The site on this target, a putative addiction module antidote protein from Alphaproteobacteria, posed a mixed chemical problem. Its hydrophobic side chains were spread across an extended N-terminal segment and neighbouring helices, with acidic and basic groups among them. A binder had to cover the nonpolar surface while accommodating those charges.

Target sequence, possibly a single domain: MTIELTRFDAATYLTQPEDQAQLLAAAVESGDPHIVAKAIGIVARAHGMTELARETGMKRQQLYRALGPDGNPTLETMLKVLPALGLRMRIEAAA

Starting binder, 94 residues with two helices facing the site: DEERAAELARLYRILKRIMLAILEEFREARERLRAVEEAIERGEGGEEVREEERRLKEEIEDLLDQILVISDLLDAVLAEFDRVKEEMERRRRQ

Structure prediction before any mutation:
């Protein structure tokens, strides 16, 4: 077979912090942890996975598994990762 | 087989073109929203400007949802393409 495909990565198009925060907000509103992991993965790749691993103290492979296509990151993982990405989670009372 | 792999590759390319169009719409909507928000901050926010702000925010949320869904589909199609390619290579070695 001579057909080759390369992975498309939205990370290269979503580099602005406001866009990244809005992507994560949309993912959280879905209520689906798989979608949340995908959104965090996109933002993390835009930041740099090697740098993120160093900043969080997590192994690179651990991050790839947690934030990859089949990942389900723990609350602990999110709390370590979001600050390293320059992001902050805030909770607001429903109106 | 080769037909399925070719079909998956075609689907992947179609989804990628859809994603790129969504990303462009997203960028344009963000630019329009920024301009509207700046106008409101300058005190120029009549009812029509406020309605445009609400419409753009809703559009942006829909586009972000679409980006996430299409990204997931792209990943799934690529994984299936890789699986089919691996199976074809296994058969040829036998």
């Amino acid at each position: 077979m001579t057909i080759e495909l390369t992975r498309f990565d939205a990370a290269t198009y979503l580099t602005q912090p406001e866009d990244q925060a809005q992507l994560l907000a949309a993912a959280v509103e879905s209520g689906d942890p798989h979608i949340v992991a995908k959104a965090i993965g996109i933002v993390a790749r835009a930041h740099g996975m090697t740098e993120l691993a160093r900043e969080t103290g997590m192994k690179r492979q651990q991050l790839y598994r947690a934030l990859g296509p089949d990942g389900n990151p723990t609350l602990e993982t999110m709390l370590k990762v979001l600050p390293a990405l320059g992001l902050r989670m805030r909770i607001e009372a429903a109106a | 087989d080769e037909e399925r792999a070719a079909e998956l590759a075609r689907l992947y390319r179609i989804l990628k073109r859809i994603m790129l169009a969504i990303l462009e719409e997203f960028r344009e909507a963000r630019e329009r929203l920024r301009a509207v928000e700046e106008a409101i901050e300058r005190g120029e926010g009549g009812e029509e400007v406020r309605e445009e702000e609400r419409r753009l925010k809703e559009e942006i949320e829909d586009l972000l949802d679409q980006i996430l869904v299409i990204s997931d589909l792209l990943d799934a199609v690529l994984a299936e393409f890789d699986r089919v390619k691996e199976e074809m290579e296994r058969r040829r070695r036998q």

All structures and effects described here came from computation, and none was measured experimentally. Each design made replacements in the baseline, the best binder up to that point.

## Design 1

Changing leucine 78 to tyrosine altered a residue resting against target Leu5 and Arg7. The design was predicted to bind more tightly and became the baseline. Tyr78 kept both partners, perhaps covering them better with its ring, although binder Tyr12 lost its hydrogen bond to the target's Thr6 backbone.

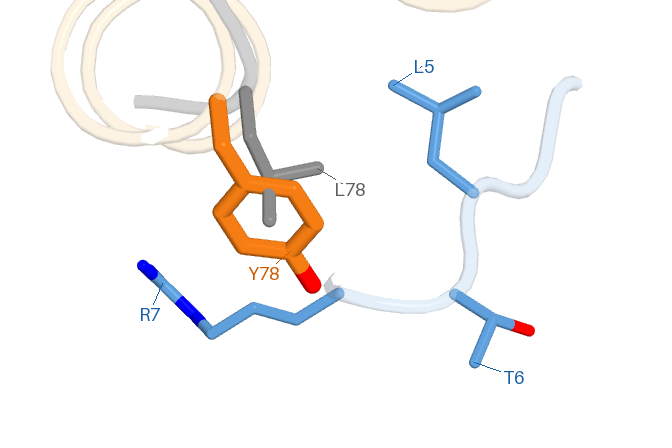
Leucine 78 (gray) to tyrosine (orange), with target Leu5, Thr6 and Arg7 in blue. These views use one predicted model apiece and draw its polar contacts as dashes; the description keeps to bonds found in a majority of the models.

## Design 2

Phenylalanine 26 to valine was paired with leucine 68 to arginine. The phenylalanine had touched target Leu14 and Asp19, and the leucine target Leu23, Ala26, Ala27, Ile35 and Ala39. Predicted binding was far weaker, and the binder could not be placed reliably. A charge in that nonpolar pocket was a plausible cause, though the lost ring may also have mattered.

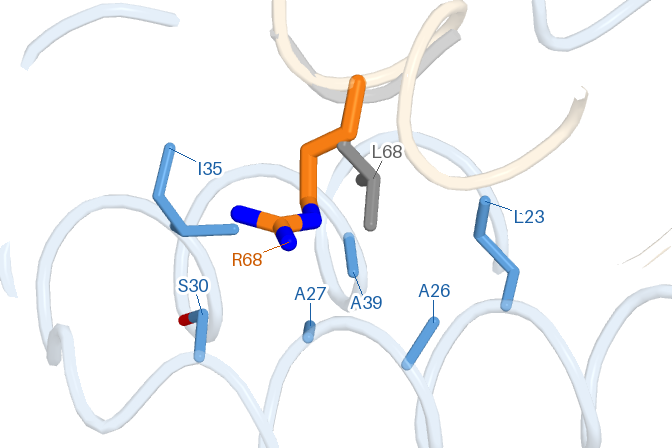
Leucine 68 to arginine, overlaid on the baseline pose, among target Leu23, Ala26, Ala27, Ile35 and Ala39.

## Design 3

This design changed tyrosine 12 to tryptophan and tyrosine 78 to arginine. Both tyrosines had touched target Leu5, the first also hydrogen-bonding to the target's Phe8 backbone and the second contacting its Arg7. The variant was predicted to bind far more weakly. Its placement was uncertain, but crowding by tryptophan or repulsion from target Arg7 could have contributed.

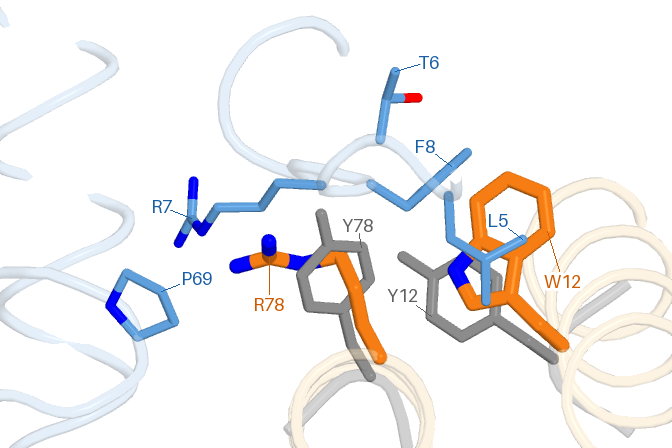
Tyrosine 12 to tryptophan and tyrosine 78 to arginine, near target Leu5 through Phe8 and Pro69.

## Design 4

Glutamate 61 to lysine accompanied leucine 74 to tyrosine. The glutamate had lacked a steady partner, while the leucine had contacted target Phe8. Much weaker binding was predicted, even though Lys61 formed a salt bridge with target Glu29, and Tyr74 hydrogen-bonded to the target backbone at Phe8 and Ala10. These contacts did not explain the loss.

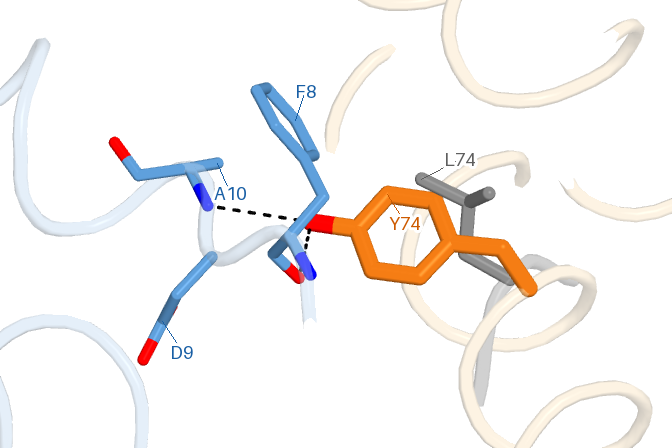
Leucine 74 to tyrosine, beside target Phe8, Asp9 and Ala10.

## Design 5

The replacements were alanine 6 to tryptophan, at a position grazing target Ile3, and leucine 23 to serine, at one against target Phe8 and Tyr13. Together they were predicted to weaken binding greatly. No dependable arrangement emerged. Serine was probably too small and polar for those rings, although the bulky tryptophan could have shared the blame.

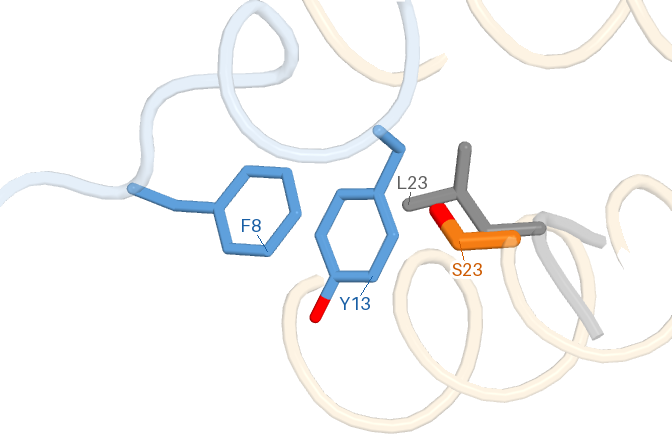
Leucine 23 to serine, with target Phe8 and Tyr13.

## Design 6

Leucine 23 to methionine, again facing target Phe8 and Tyr13, was combined with glutamate 61 to aspartate, at a position without lasting contacts. Predicted binding was essentially unchanged, and the baseline stood. Met23 touched target Ala10 and Tyr13 while Asp61 remained unpartnered, suggesting that another hydrophobic side chain could serve at position 23.

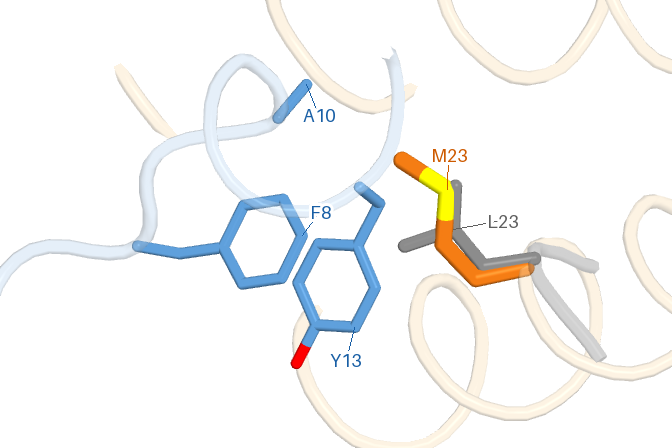
Leucine 23 to methionine, with target Phe8, Ala10 and Tyr13.

## Design 7

Phenylalanine 26 to proline, made alone, removed the ring adjoining target Leu14 and Asp19. This binder was predicted to bind far more weakly, and its position could not be established. Proline lacks the amide hydrogen that a helix needs, so distortion may have compounded the loss of the ring.

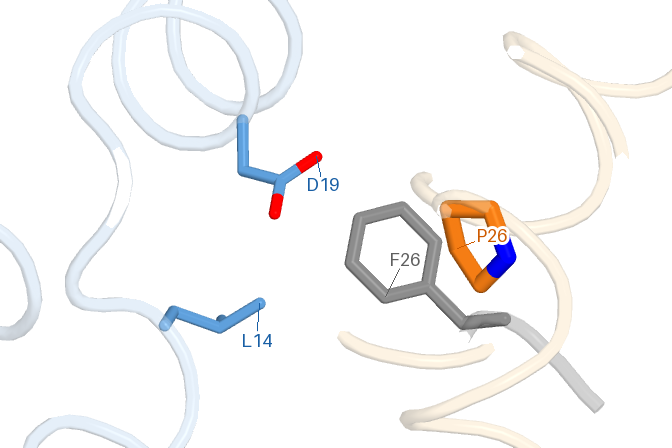
Phenylalanine 26 to proline, near target Leu14 and Asp19.

## Design 8

Aspartate 72 to glutamate came with phenylalanine 81 to methionine. The aspartate had hydrogen-bonded to target His34, touched its Ile35 and paired with its Lys38; the phenylalanine had covered target Ile3 and Leu5. Binding was predicted to be much weaker. Glu72 kept the hydrogen bond but lost the salt bridge and the Ile35 contact. Met81 no longer reached Ile3, and binder Ala9 and Tyr78 parted from target Leu5. Reduced nonpolar coverage was a likely cause, but neither replacement was isolated.

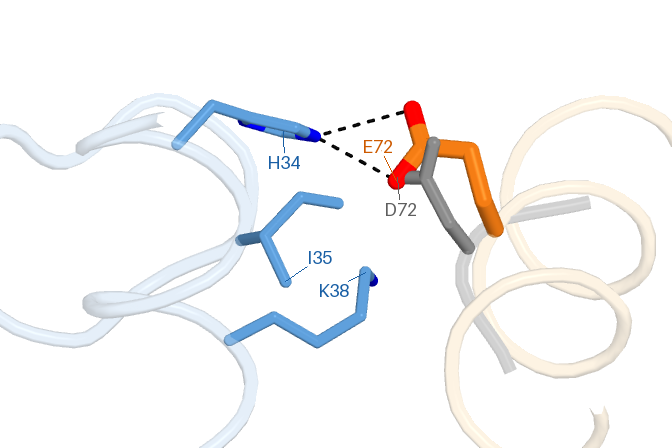
Aspartate 72 to glutamate, with target His34, Ile35 and Lys38.

## Design 9

Leucine 64 to glycine removed a side chain touching target Gln22 and Leu23, and tyrosine 78 to phenylalanine altered the ring beside target Leu5 and Arg7. The design was predicted to bind about as tightly and was not kept. Phe78 retained both partners, suggesting the hydroxyl was dispensable. Gly64 made little contact, possibly offset by binder Phe26 and Arg30 settling against target Gln22.

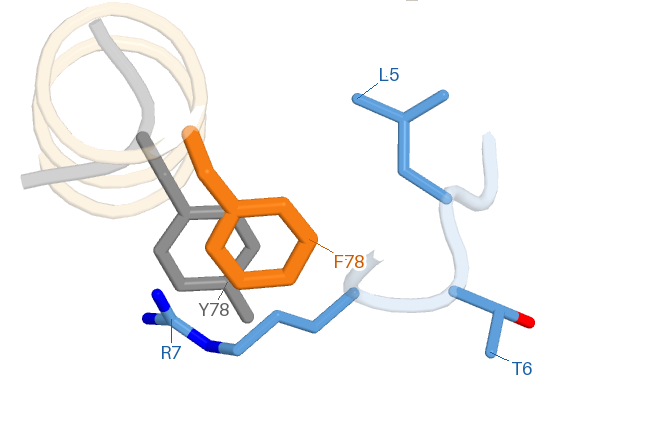
Tyrosine 78 to phenylalanine, with target Leu5, Thr6 and Arg7.

## Design 10

This design changed aspartate 65 to isoleucine and aspartate 72 to isoleucine. The former had only brushed target Ala26, while the latter had engaged target His34, Ile35 and Lys38. Tighter binding was predicted, and both replacements entered the baseline. Ile65 rested on Ala26, and Ile72 lay against its predecessor's partners without the polar bonds. Binder Leu68 and Ser71 also reached target Lys38. Added nonpolar contact apparently outweighed the lost bonds, though the credit could not be divided.

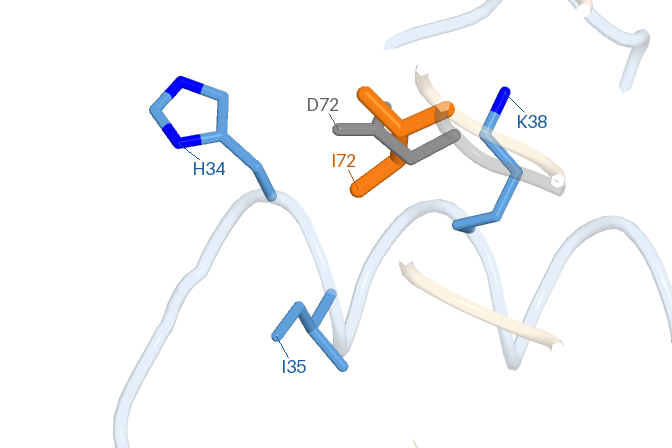
Aspartate 72 to isoleucine, with target His34, Ile35 and Lys38.

## Design 11

Leucine 64 to methionine changed a residue contacting target Gln22, Leu23 and Ala26. Predicted affinity hardly moved, so leucine stayed. Methionine exchanged target Ala26 for Asp19, consistent with a position tolerant of different shapes.

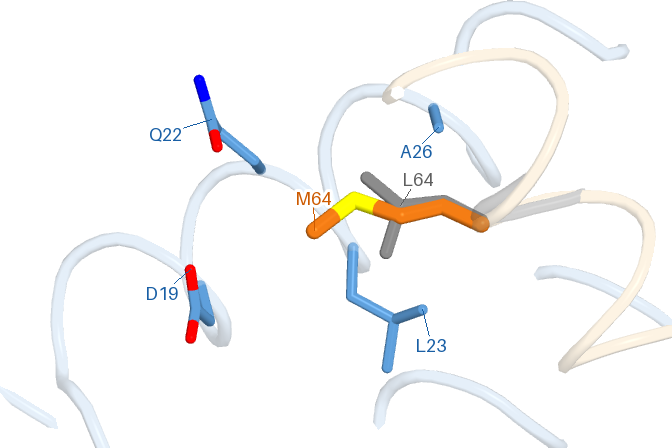
Leucine 64 to methionine, among target Asp19, Gln22, Leu23 and Ala26.

## Design 12

Leucine 73 to glutamine and alanine 79 to asparagine altered positions with no persistent target contact. The result was predicted to bind more tightly, and both were carried forward. Gln73 remained unengaged, whereas Asn79 hydrogen-bonded to target Arg7 and Asp70. Binder Tyr12 regained its bond to the backbone of target Thr6, a residue that binder Tyr78 now touched too. The asparagine offered the likelier explanation, but it was not tested alone.

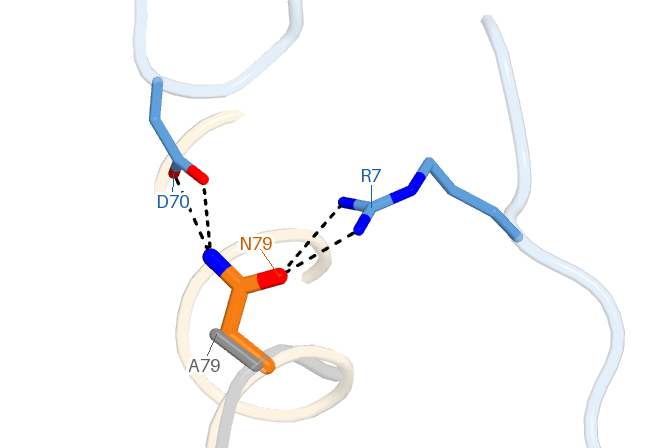
Alanine 79 to asparagine, with target Arg7 and Asp70.

## Design 13

Tyrosine 12 to phenylalanine was joined by leucine 23 to isoleucine. The tyrosine had touched target Leu5 and bonded to the target backbone at Thr6 and Phe8; the leucine had met target Phe8 and Tyr13. Comparable binding was predicted, and neither was adopted. Phe12 lost the hydrogen bonds but contacted target Leu5 and Arg7, while Ile23 kept only Tyr13. The bonds may have offered little advantage over bonds to water.

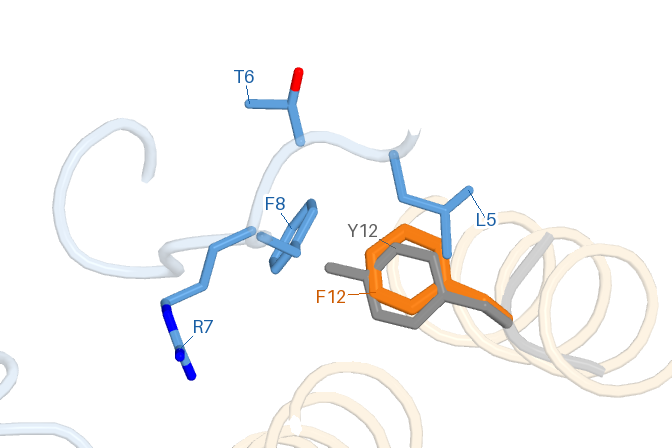
Tyrosine 12 to phenylalanine, along target Leu5 through Phe8.

## Design 14

Lysine 16 to glutamate was tried with leucine 23 to isoleucine. Both original residues had contacted target Phe8, and the leucine also target Tyr13. The baseline remained, as predicted binding was similar. Ile23 again kept only Tyr13, and Glu16 still lay against Phe8, suggesting that this contact relied on the carbon chain more than the charge.

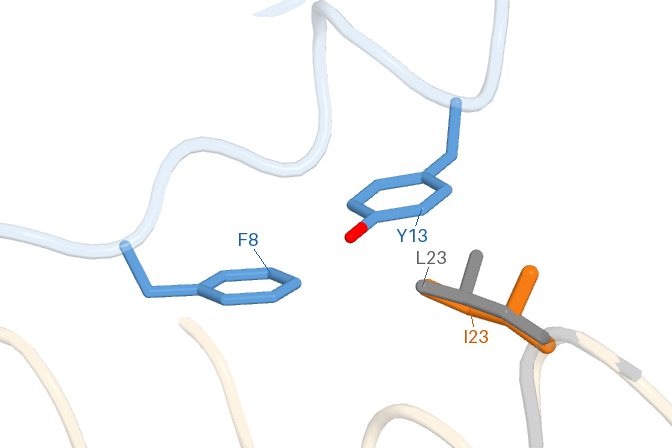
Leucine 23 to isoleucine, with target Phe8 and Tyr13.

## Design 15

Lysine 57 to leucine replaced a residue lacking any stable target partner. It made no appreciable difference to predicted binding and was dropped. The leucine merely skimmed target Gln22, probably too distant to bury much surface.

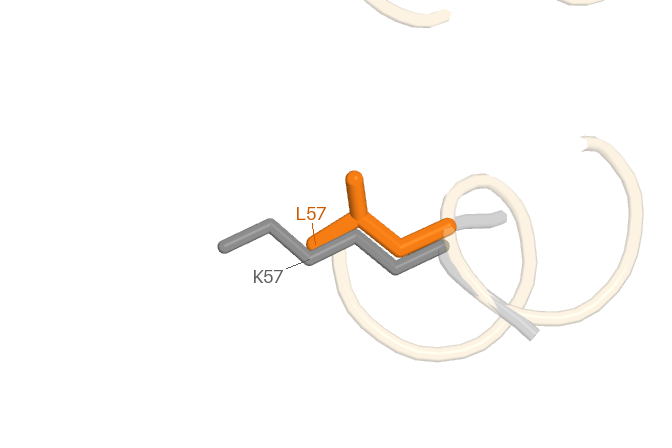
Lysine 57 to leucine, with no target residue near enough to draw.

## Design 16

Tyrosine 12 to phenylalanine was paired with lysine 85 to methionine. The tyrosine had met target Leu5 and the nearby backbone, and the lysine had formed a salt bridge with target Glu4. Predicted binding roughly matched the baseline, which was retained. Phe12 kept Leu5, and Met85 only grazed target Ile3, so the salt bridge appeared to contribute little.

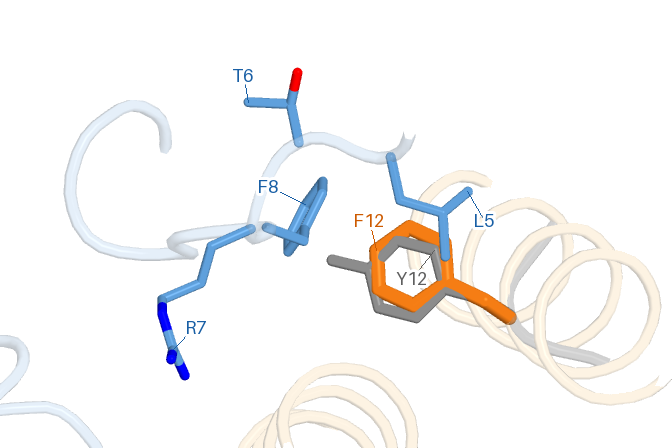
Tyrosine 12 to phenylalanine, beside target Leu5 through Phe8.

## Design 17

Alanine 6 to arginine, at the fringe of target Ile3, accompanied tyrosine 12 to phenylalanine, beside target Leu5 and the Thr6 and Phe8 backbone. The design was predicted to bind about equally well and was set aside. Arg6 made fuller contact with Ile3, while Phe12 held Leu5 without hydrogen bonds, again suggesting that the hydroxyl was optional.

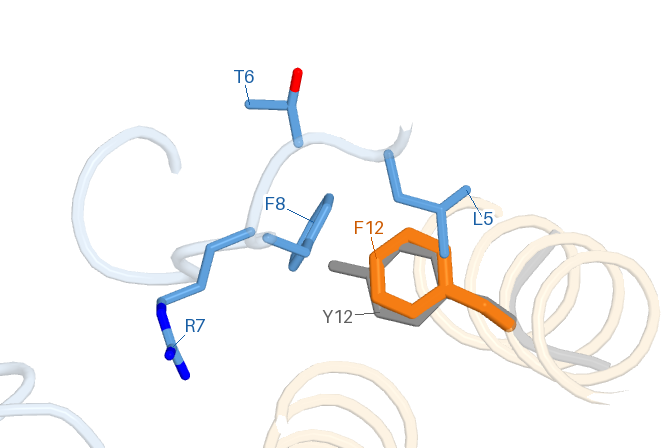
Tyrosine 12 to phenylalanine, with target Leu5, Thr6, Arg7 and Phe8.

## The resulting binder

Design 12 was the best overall and was predicted to bind far more tightly than the starting binder. It carried leucine 78 to tyrosine, aspartates 65 and 72 to isoleucine, leucine 73 to glutamine and alanine 79 to asparagine.

Final sequence: DEERAAELARLYRILKRIMLAILEEFREARERLRAVEEAIERGEGGEEVREEERRLKEEIEDLLIQILVISIQLDAVYNEFDRVKEEMERRRRQ

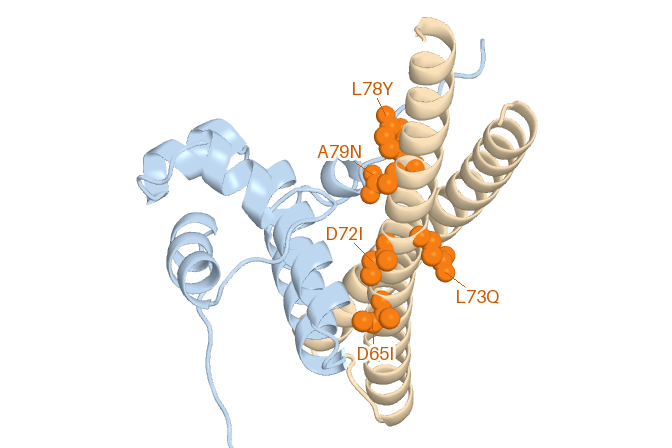
The final complex, with the target pale blue, the binder pale orange and side chains differing from the start as orange spheres.

The predictions favored a broad hydrophobic face with polar partners along its edge. Binder Ile65, Leu68 and Ile72 supplied aliphatic cover for the target's helices, and Phe26 met target Leu14. Binder Met19, Leu20, Leu74 and a hydrophobic residue at 23 gathered around target Phe8 and Tyr13. Along the target's N-terminal segment, the models favored tyrosine or phenylalanine at binder positions 12 and 78, alongside Phe81. At the edge, binder Asn79 bonded to target Arg7 and Asp70, while binder Arg30 and Asp75 formed salt bridges whose importance went untested. Binder positions 16, 57, 64 and 85 tolerated the replacements tried.

The predictions argued against proline at binder position 26. Less certainly, because these came in pairs, they disfavored arginine at 68 or 78, serine at 23, tryptophan at 12, tyrosine at 74, and glutamate at 72 with methionine at 81. Extra hydrogen bonds and salt bridges did not by themselves ensure tighter predicted binding.